# Antibody Fv substitutions at a helical site on a hemerythrin-like protein

A helical surface rich in glutamate, aspartate and lysine poses a chemical problem: a binder must cover its scattered nonpolar groups while compensating any charges it strips of water. The target here is a hemerythrin-like metal-binding protein from Thermoanaerobacter, and the binder is an antibody Fv. All structures and binding outcomes are model predictions, not assay measurements.

Target sequence: MKWTESLSVGNDYIDEQHKEWIRRINDLLEAYNQKRGKEKVGEAMEFVKEYTVTHFGAEQELMKKYKYPEYEIHKQIHDNFIKEVNELDEKIKKEGPTLTNLMTVNRTLVDWVLNHISKVDKKLGEYIKSQM

Starting Fv: VH: EVQLQQSGTVLARPGASVKMSCKASGYKFKYSYMHWVKQRPGQGLEWIGTINAYLDTASYNQKFKGKAKLTAVTSASTAYMEVSSLTNEDSAVYYCTRQKMGSLPAGDYWGQGTSVTVSS VL: DVLMTQTPLSLPVSLGDQASISCRSSQSLVLYFGFLLLEWYLQKPGQSPKLLIYKASKRFSGVPDRFSGSGSGTDFTLKISRVEAEDLGVYYCFQSYKGLTFGGGTKLEIK

The two are predicted to dock like this:
Amino acid sequence: MKWTESLSVGNDYIDEQHKEWIRRINDLLEAYNQKRGKEKVGEAMEFVKEYTVTHFGAEQELMKKYKYPEYEIHKQIHDNFIKEVNELDEKIKKEGPTLTNLMTVNRTLVDWVLNHISKVDKKLGEYIKSQM
Amino acid sequence: EVQLQQSGTVLARPGASVKMSCKASGYKFKYSYMHWVKQRPGQGLEWIGTINAYLDTASYNQKFKGKAKLTAVTSASTAYMEVSSLTNEDSAVYYCTRQKMGSLPAGDYWGQGTSVTVSS
Amino acid sequence: DVLMTQTPLSLPVSLGDQASISCRSSQSLVLYFGFLLLEWYLQKPGQSPKLLIYKASKRFSGVPDRFSGSGSGTDFTLKISRVEAEDLGVYYCFQSYKGLTFGGGTKLEIK
Repeated sequence: MKWTESLSVGNDYIDEQHKEWIRRINDLLEAYNQKRGKEKVGEAMEFVKEYTVTHFGAEQELMKKYKYPEYEIHKQIHDNFIKEVNELDEKIKKEGPTLTNLMTVNRTLVDWVLNHISKVDKKLGEYIKSQM
Repeated sequence: EVQLQQSGTVLARPGASVKMSCKASGYKFKYSYMHWVKQRPGQGLEWIGTINAYLDTASYNQKFKGKAKLTAVTSASTAYMEVSSLTNEDSAVYYCTRQKMGSLPAGDYWGQGTSVTVSS
Repeated sequence: DVLMTQTPLSLPVSLGDQASISCRSSQSLVLYFGFLLLEWYLQKPGQSPKLLIYKASKRFSGVPDRFSGSGSGTDFTLKISRVEAEDLGVYYCFQSYKGLTFGGGTKLEIK
């Protein structure tokens, strides 16, 4: 995954967090590509999980500050994604880093994050800018 | 490296206010939280509140609402705490500690503490 | 309002002994992904607190492997496998699940 300005949501607080989120996902993909084994892939996944939780918390704090009308819908999208990531993590823990679960990482994690940033978080960024 | 430098010892009278500072260096201050902790002599640690340096929003332990006020000046990489209507119960060492955005540990680096003594 | 109860209040040891400190929360500290939002801090005399353990069991960078944390949703333990002189001080457990709360502290001291 590569950061480009097309991923900007127009808010530097959110954008900096998205850059770090992308960096941690890239570390997970690199652990797979270098075949670093179950332990190292698990460590990289743990960092992705830690950042996901804290990033969603920070976005939800921002939504509350600005009384974002779509807060509940956006939070539900976050909660559903956390559920999907937990299922992926359980699969990696059980099977180790396989080609099959790398394909799942790319579809379920990489594609989801890019789509979420581009569509859902851009709406949040536009709303915040309108309130400033 | 990461450093949190707190302001010096304060001697104050009852009923006064004190404003103390915590100057950060070695990291991106605006992408972090700053937590404030009270410790009375011979006592344990007590969380006062937290400021989000980017949003300039604070949350407080209910016990300290109206007693403590947290602010931050991002351009100076400095967090502030003001404690008002001082009584003997406010005599303590006050610590700042940071939490990086995206990090689960609430306090990976601590300031050296600011000692406040309230006496008549 | 999560209460954190530490036991014992004082733990006298000889150097080289194993030490065990208990922390109990008034409610579960389990977050998403099963994260336990429980931390351990050491405060040596005249010093600021230092982070030892987060997520109940993860050692912070630079913390010796003689320190280990464990626990479940409400019951947590810090163990020191071989106490050294530099380990003496007051240990605090801490939760960040709901509000922010320290335990009362456990003083680790020489017999």

HC and LC mark the binder's heavy and light chains, each numbered sequentially rather than by an antibody convention. Every variant is built on and compared with the baseline, the best design so far.

## 1. HC Y54→M and HC T57→I

In CDR-H2, HC Y54 packs against target Y13 and HC T57 against target K65. The variant is predicted to perform worse than the baseline and is dropped.

Methionine reaches target D12 and Y13, and isoleucine stays on K65. However, HC K30 loses its salt bridge to target D12, and HC Y33 and HC N52 lose their hydrogen bonds to target E61. Either substitution could be responsible.

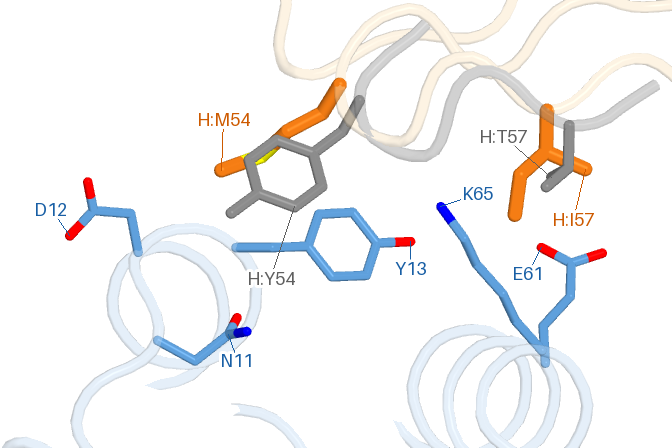
HC Y54→M and HC T57→I near target D12, Y13, E61 and K65, with old side chains gray, new ones orange and target residues blue. Dashes in these pictures mark polar contacts in a single prediction; the text follows the consensus of the predictions, so the two can differ.

## 2. HC S103→R

HC S103, in CDR-H3, only grazes target T54. After substitution, the modelled interface is plausibly far less stable, and serine stays.

No reliable pose emerges. The loop may lack room for a long cationic side chain, but the contacts cannot establish this.

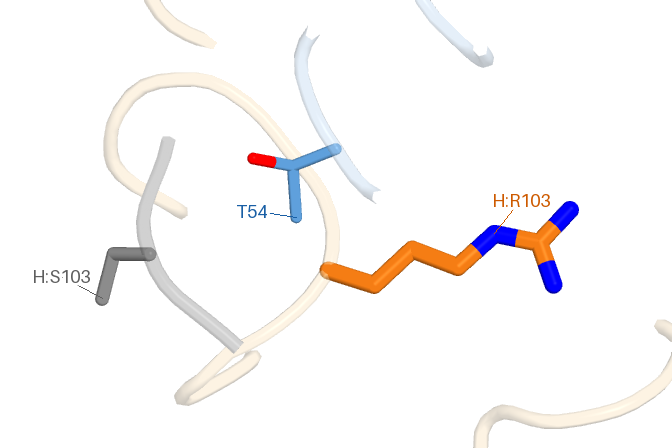
HC S103→R near target T54, with the variant laid onto the baseline pose.

## 3. HC L55→R

HC L55, in CDR-H2, lies against target E61, L62 and K65, and a backbone hydrogen bond links it to K65. All told, the variant is predicted to bind far more weakly and is discarded.

The model cannot place it with confidence. Arginine might pair with target E61, but it would also bring charge against nonpolar L62 and close to cationic K65.

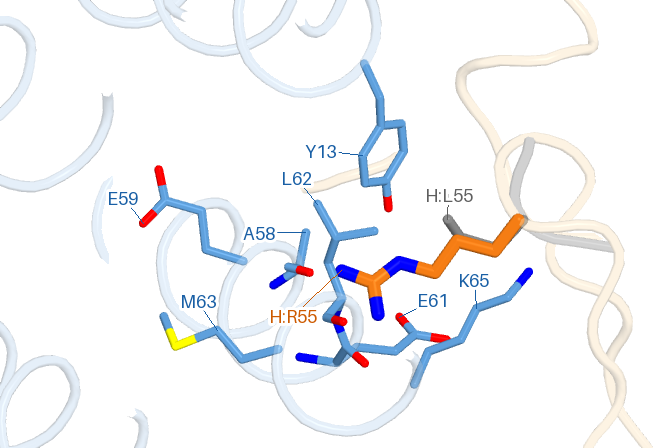
HC L55→R near target E61, L62 and K65, with the variant laid onto the baseline pose.

## 4. HC M101→F and HC G102→Y

In CDR-H3, HC M101 packs against target Y13 and A58, while HC G102 skims target R24, E50, Y51 and T54. Predicted performance is far below the baseline, so neither substitution is kept.

The binding geometry is uncertain. Adjacent aromatic rings may overcrowd a loop that runs close to the helices, though their separate effects are unknown.

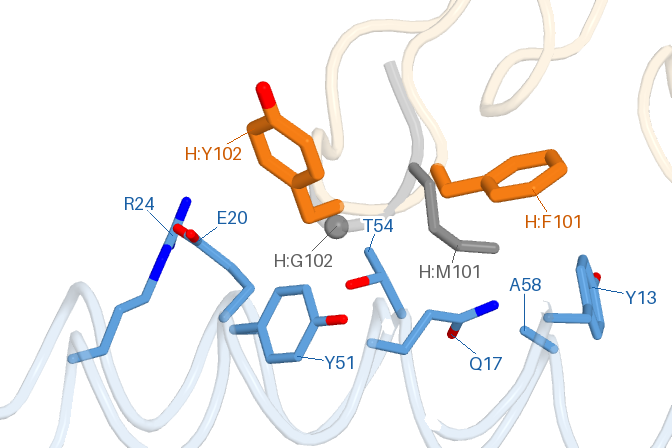
HC M101→F and HC G102→Y near target Y13, R24, Y51, T54 and A58.

## 5. HC T57→E

HC T57 rests on target K65. The computed interface is plausibly as stable as before, and the baseline stands.

Glutamate keeps that packing and adds a salt bridge to K65, while HC Y54 gains a hydrogen bond to the target D12 backbone. The HC K30 salt bridge and the HC Y33 and HC N52 bonds to target E61 disappear, so gains may offset losses. Variant 1 loses the same bonds, suggesting that their loss alone does not decide the outcome.

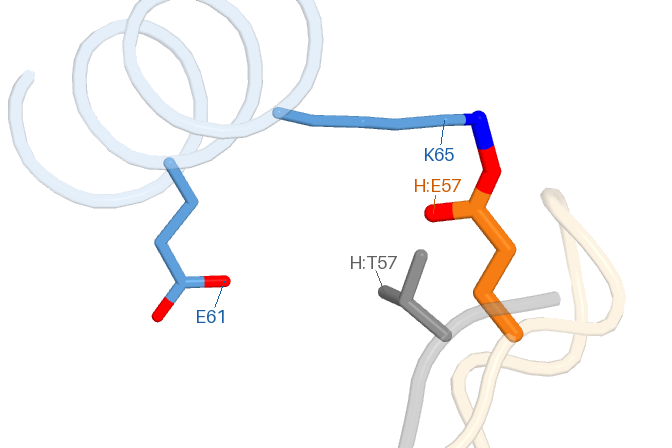
HC T57→E near target E61 and K65.

## 6. LC F35→W

LC F35, in CDR-L1, covers target K49, E50 and V53. On balance, the variant is expected to bind more strongly, and it becomes the baseline.

Tryptophan preserves this packing and adds a hydrogen bond to target E46, while HC Y33 gains packing against target E61. Indole probably suits the patch because its face can cover valine and the aliphatic parts of charged side chains while its NH donates to a carboxylate.

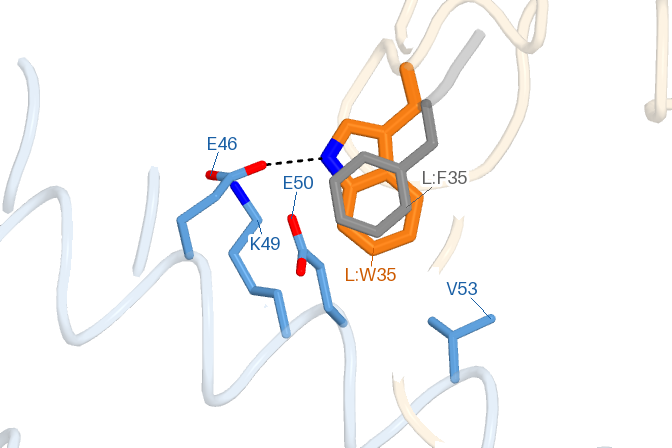
LC F35→W near target E46, K49, E50 and V53.

## 7. HC Y54→H and HC L55→Q

HC Y54 contacts target Y13, and HC L55 spans target E61, L62 and K65. In the prediction, this variant performs far worse than the baseline and is set aside.

Histidine still meets Y13. Glutamine retains L62 and the backbone bond to K65 but no longer packs against E61 or K65. Reduced nonpolar coverage is a likely cost, although the smaller ring of histidine may contribute.

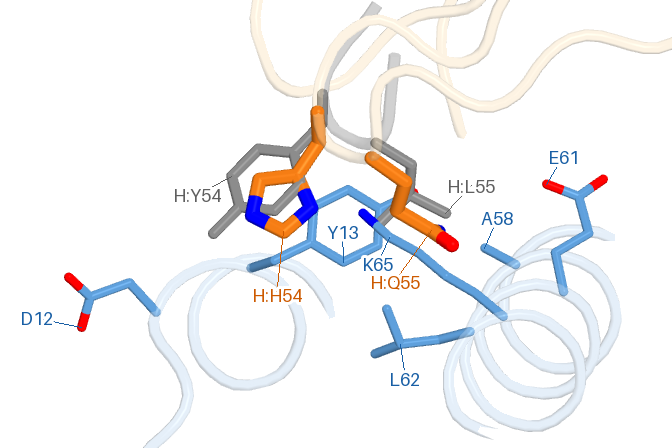
HC Y54→H and HC L55→Q near target Y13, E61, L62 and K65.

## 8. HC L55→E and LC F33→L

HC L55 sits on target E61, L62 and K65, while LC F33, in CDR-L1, contacts target K49, V53, I82, V85 and N86. The predicted interface is plausibly much less stable, and both substitutions are dropped.

The Fv adopts a different pose. Glutamate forms a salt bridge with target K75 but lies near like-charged D79, and leucine meets target V120. Altering both nonpolar anchors may undermine the original pose, for which the new contacts appear a poor replacement.

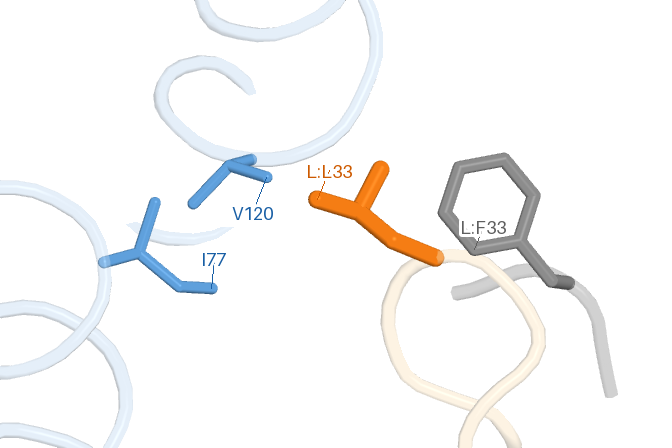
LC F33→L near target I77 and V120, with the baseline binder laid onto the new pose.

## 9. HC M101→L

In the current baseline, HC M101 packs against target Q17 and A58. Overall, the variant is predicted to bind more strongly, and leucine is carried forward.

Leucine keeps both neighbours and adds target Y51. Its branched, less flexible side chain plausibly fills the space among these residues better than methionine does.

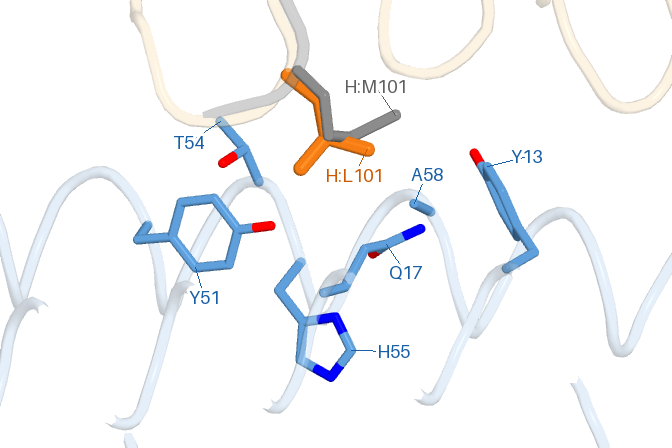
HC M101→L near target Q17, Y51 and A58.

## 10. LC F33→I

LC F33 lies across target K49, V53, I82, V85 and N86. The variant's computed performance is worse than the baseline's, so phenylalanine remains.

Isoleucine holds K49, I82 and N86 but loses V53 and V85. Hydrophobicity alone seems insufficient here, since a compact side chain covers less of this broad patch than a flat ring.

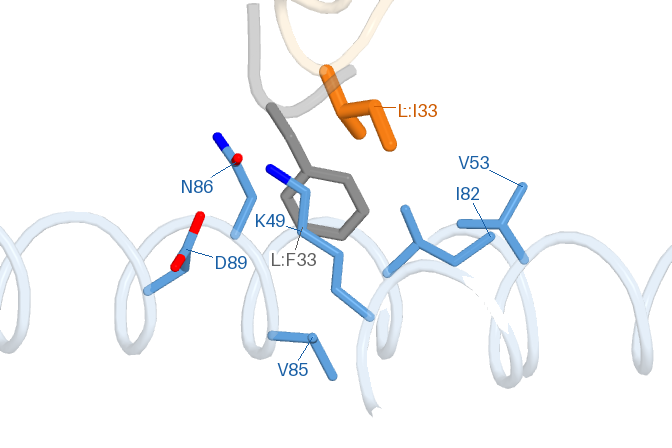
LC F33→I near target K49, V53, I82, V85 and N86.

## 11. LC W35→K

LC W35 hydrogen-bonds to target E46 and covers K49, E50 and V53. With lysine, the modelled interface is plausibly far less stable, and tryptophan is retained.

The prediction yields no dependable pose. Although the target glutamates offer charge partners, lysine gives up the aromatic face shared by phenylalanine and tryptophan, and it may repel target K49.

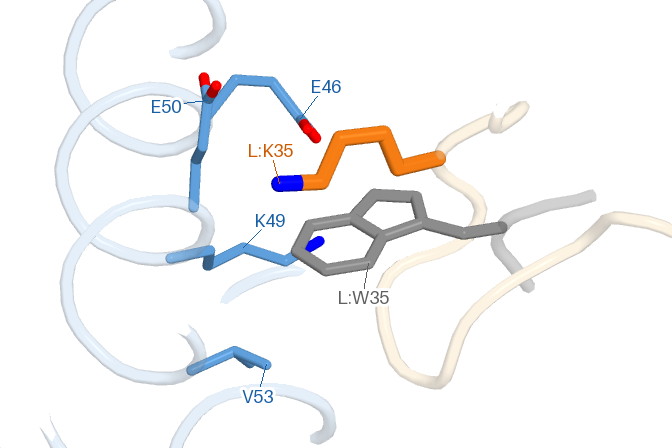
LC W35→K near target E46, K49, E50 and V53.

## 12. HC Y33→L

HC Y33, in CDR-H1, both packs against and hydrogen-bonds to target E61. All told, predicted binding is much weaker, and the baseline is unchanged.

Leucine makes no persistent target contact. HC N52 also loses its bond to E61, and HC L101 leaves target A58. Tyrosine's reach and hydroxyl may support the surrounding contacts, and unlike in variant 5, no new salt bridge offsets the lost bonds.

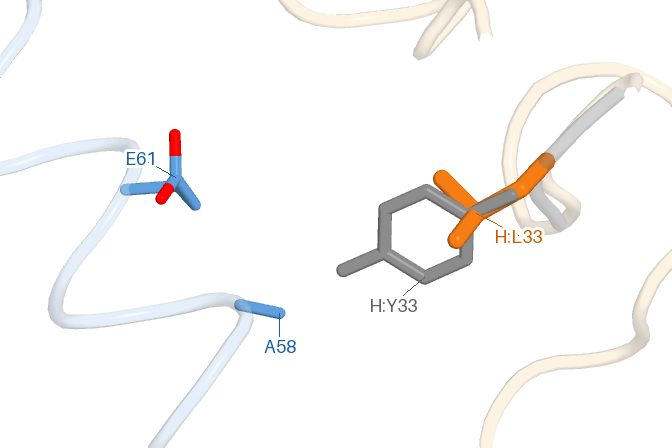
HC Y33→L near target A58 and E61.

## 13. HC Y31→F and HC P105→V

HC Y31, in CDR-H1, packs against target Y13 and E16, whereas HC P105, in CDR-H3, has no lasting target contact. The variant is predicted to outperform the baseline and replaces it.

Phenylalanine keeps Y13 and E16 and adds target Q17, while valine makes no steady contact. Removing the hydroxyl may let the ring settle closer, or replacing proline may relax the loop. Neither substitution is tested alone, so the gain belongs to the pair.

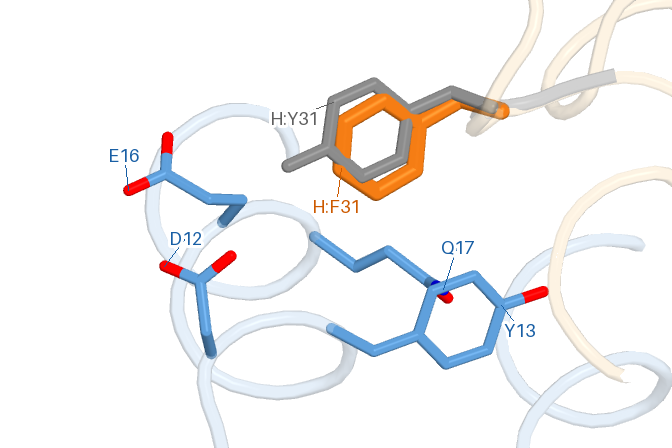
HC Y31→F near target Y13, E16 and Q17.

## 14. HC K30→H and HC S103→L

HC K30, in CDR-H1, forms a salt bridge with target D12 and packs against Y13, while HC S103 brushes target T54. The computed interface is plausibly less stable, and neither substitution is adopted.

Histidine loses the salt bridge and only skims Y13, and leucine makes marginal contact with target E50 and T54. HC L101 leaves target A58, and HC L104 shifts from E50 to T54. The lost charge pair, a displaced CDR-H3 or both could account for the decline.

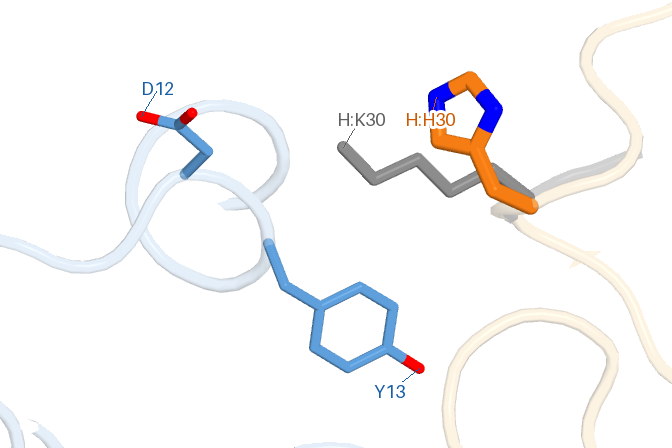
HC K30→H near target D12 and Y13.

## 15. HC L101→K

HC L101 sits among target Q17, Y51 and A58. On balance, the variant is expected to bind far more weakly, so leucine stays.

Lysine leaves these neighbours for target Y13, and HC K30, HC F31 and HC L55 each lose some packing. New hydrogen bonds from HC Y54 to target D12 and from HC L104, through the backbone, to target E50 do not compensate. The uncharged recess probably accommodates an ammonium group poorly.

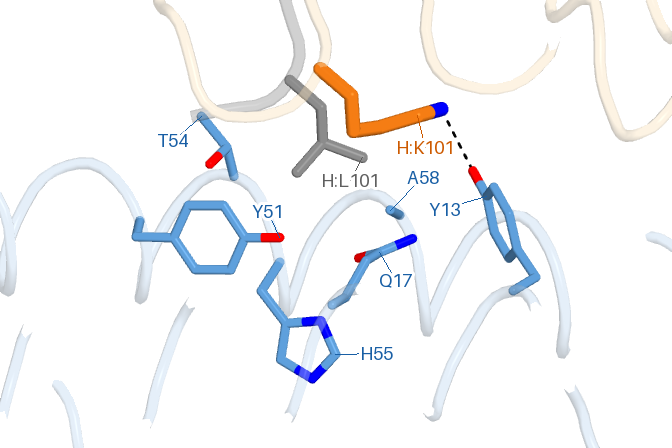
HC L101→K near target Y13, Q17, Y51 and A58.

## 16. HC L101→V

The baseline leucine again contacts target Q17, Y51 and A58. The variant performs worse than the baseline in the prediction and is not kept.

Valine touches target Y51 and T54 but misses Q17 and A58, and both HC N52 and HC L55 lose contact with target Y13. It is probably too short, suggesting that this position needs reach as well as nonpolar character.

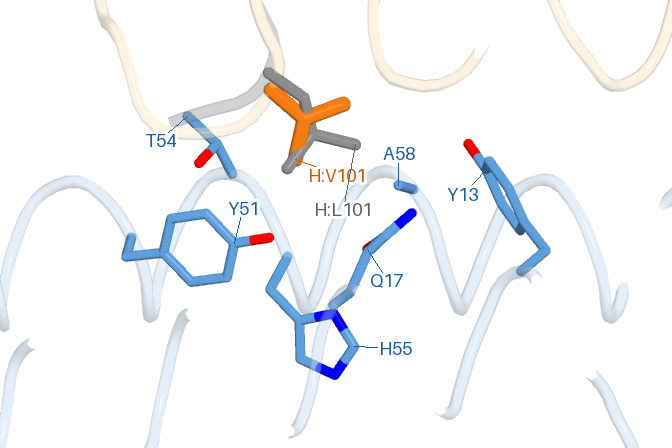
HC L101→V near target Q17, Y51, T54 and A58.

## 17. HC Y33→F and HC L55→Y

HC Y33 hydrogen-bonds to and packs against target E61. HC L55 contacts target Y13, E61, L62 and K65, with a backbone bond to K65. The modelled interface is plausibly far less stable, and the baseline is retained.

Phenylalanine merely grazes Y13, while tyrosine keeps Y13, L62 and K65 but loses E61 and the backbone bond. HC N52 also releases E61. Both the missing hydroxyl at HC 33 and the added bulk at HC 55 may disturb this cluster.

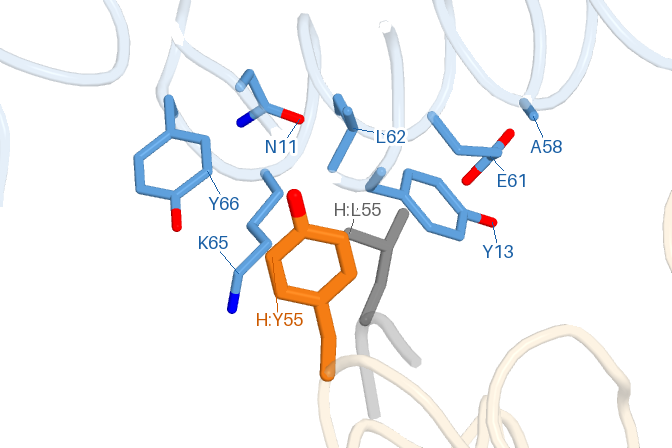
HC L55→Y near target Y13, E61, L62 and K65.

## Final design and site preferences

The best design is variant 13, which carries LC F35→W, HC M101→L, HC Y31→F and HC P105→V. It is predicted to bind far better than the starting Fv, with a confidently modelled interface.

Final Fv: VH: EVQLQQSGTVLARPGASVKMSCKASGYKFKFSYMHWVKQRPGQGLEWIGTINAYLDTASYNQKFKGKAKLTAVTSASTAYMEVSSLTNEDSAVYYCTRQKLGSLVAGDYWGQGTSVTVSS VL: DVLMTQTPLSLPVSLGDQASISCRSSQSLVLYFGWLLLEWYLQKPGQSPKLLIYKASKRFSGVPDRFSGSGSGTDFTLKISRVEAEDLGVYYCFQSYKGLTFGGGTKLEIK

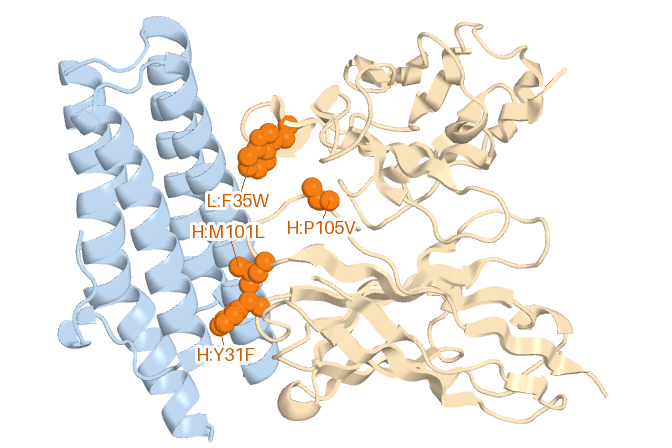
The final complex, with the target pale blue, the binder pale orange and side chains that differ from the start as orange spheres.

The predictions favor well-fitted nonpolar side chains supported by specific polar bonds. In CDR-L1, they favor aromatic rings: LC F33 over target I82 and V85, and LC W35 over target K49, E50 and V53, with a hydrogen bond to E46. At HC 101, leucine fits target Q17, Y51 and A58 better than methionine, valine or lysine. Every variant replacing HC L55 fares far worse, although only arginine is tested alone.

Among polar contacts, the favored design keeps HC Y33 and HC N52 bonded to target E61, HC K30 paired with target D12, and LC K55, which is never varied, paired with target E46 and E50. HC 57 tolerates glutamate without net gain, and HC F31 and HC V105 are supported only together.

The predictions disfavor smaller side chains at the aromatic anchors and added bulk around HC 102 and HC 103, though most of the evidence on bulk comes from paired substitutions. Above all, despite the target's many carboxylates, they argue against trading packing residues for lysine or arginine.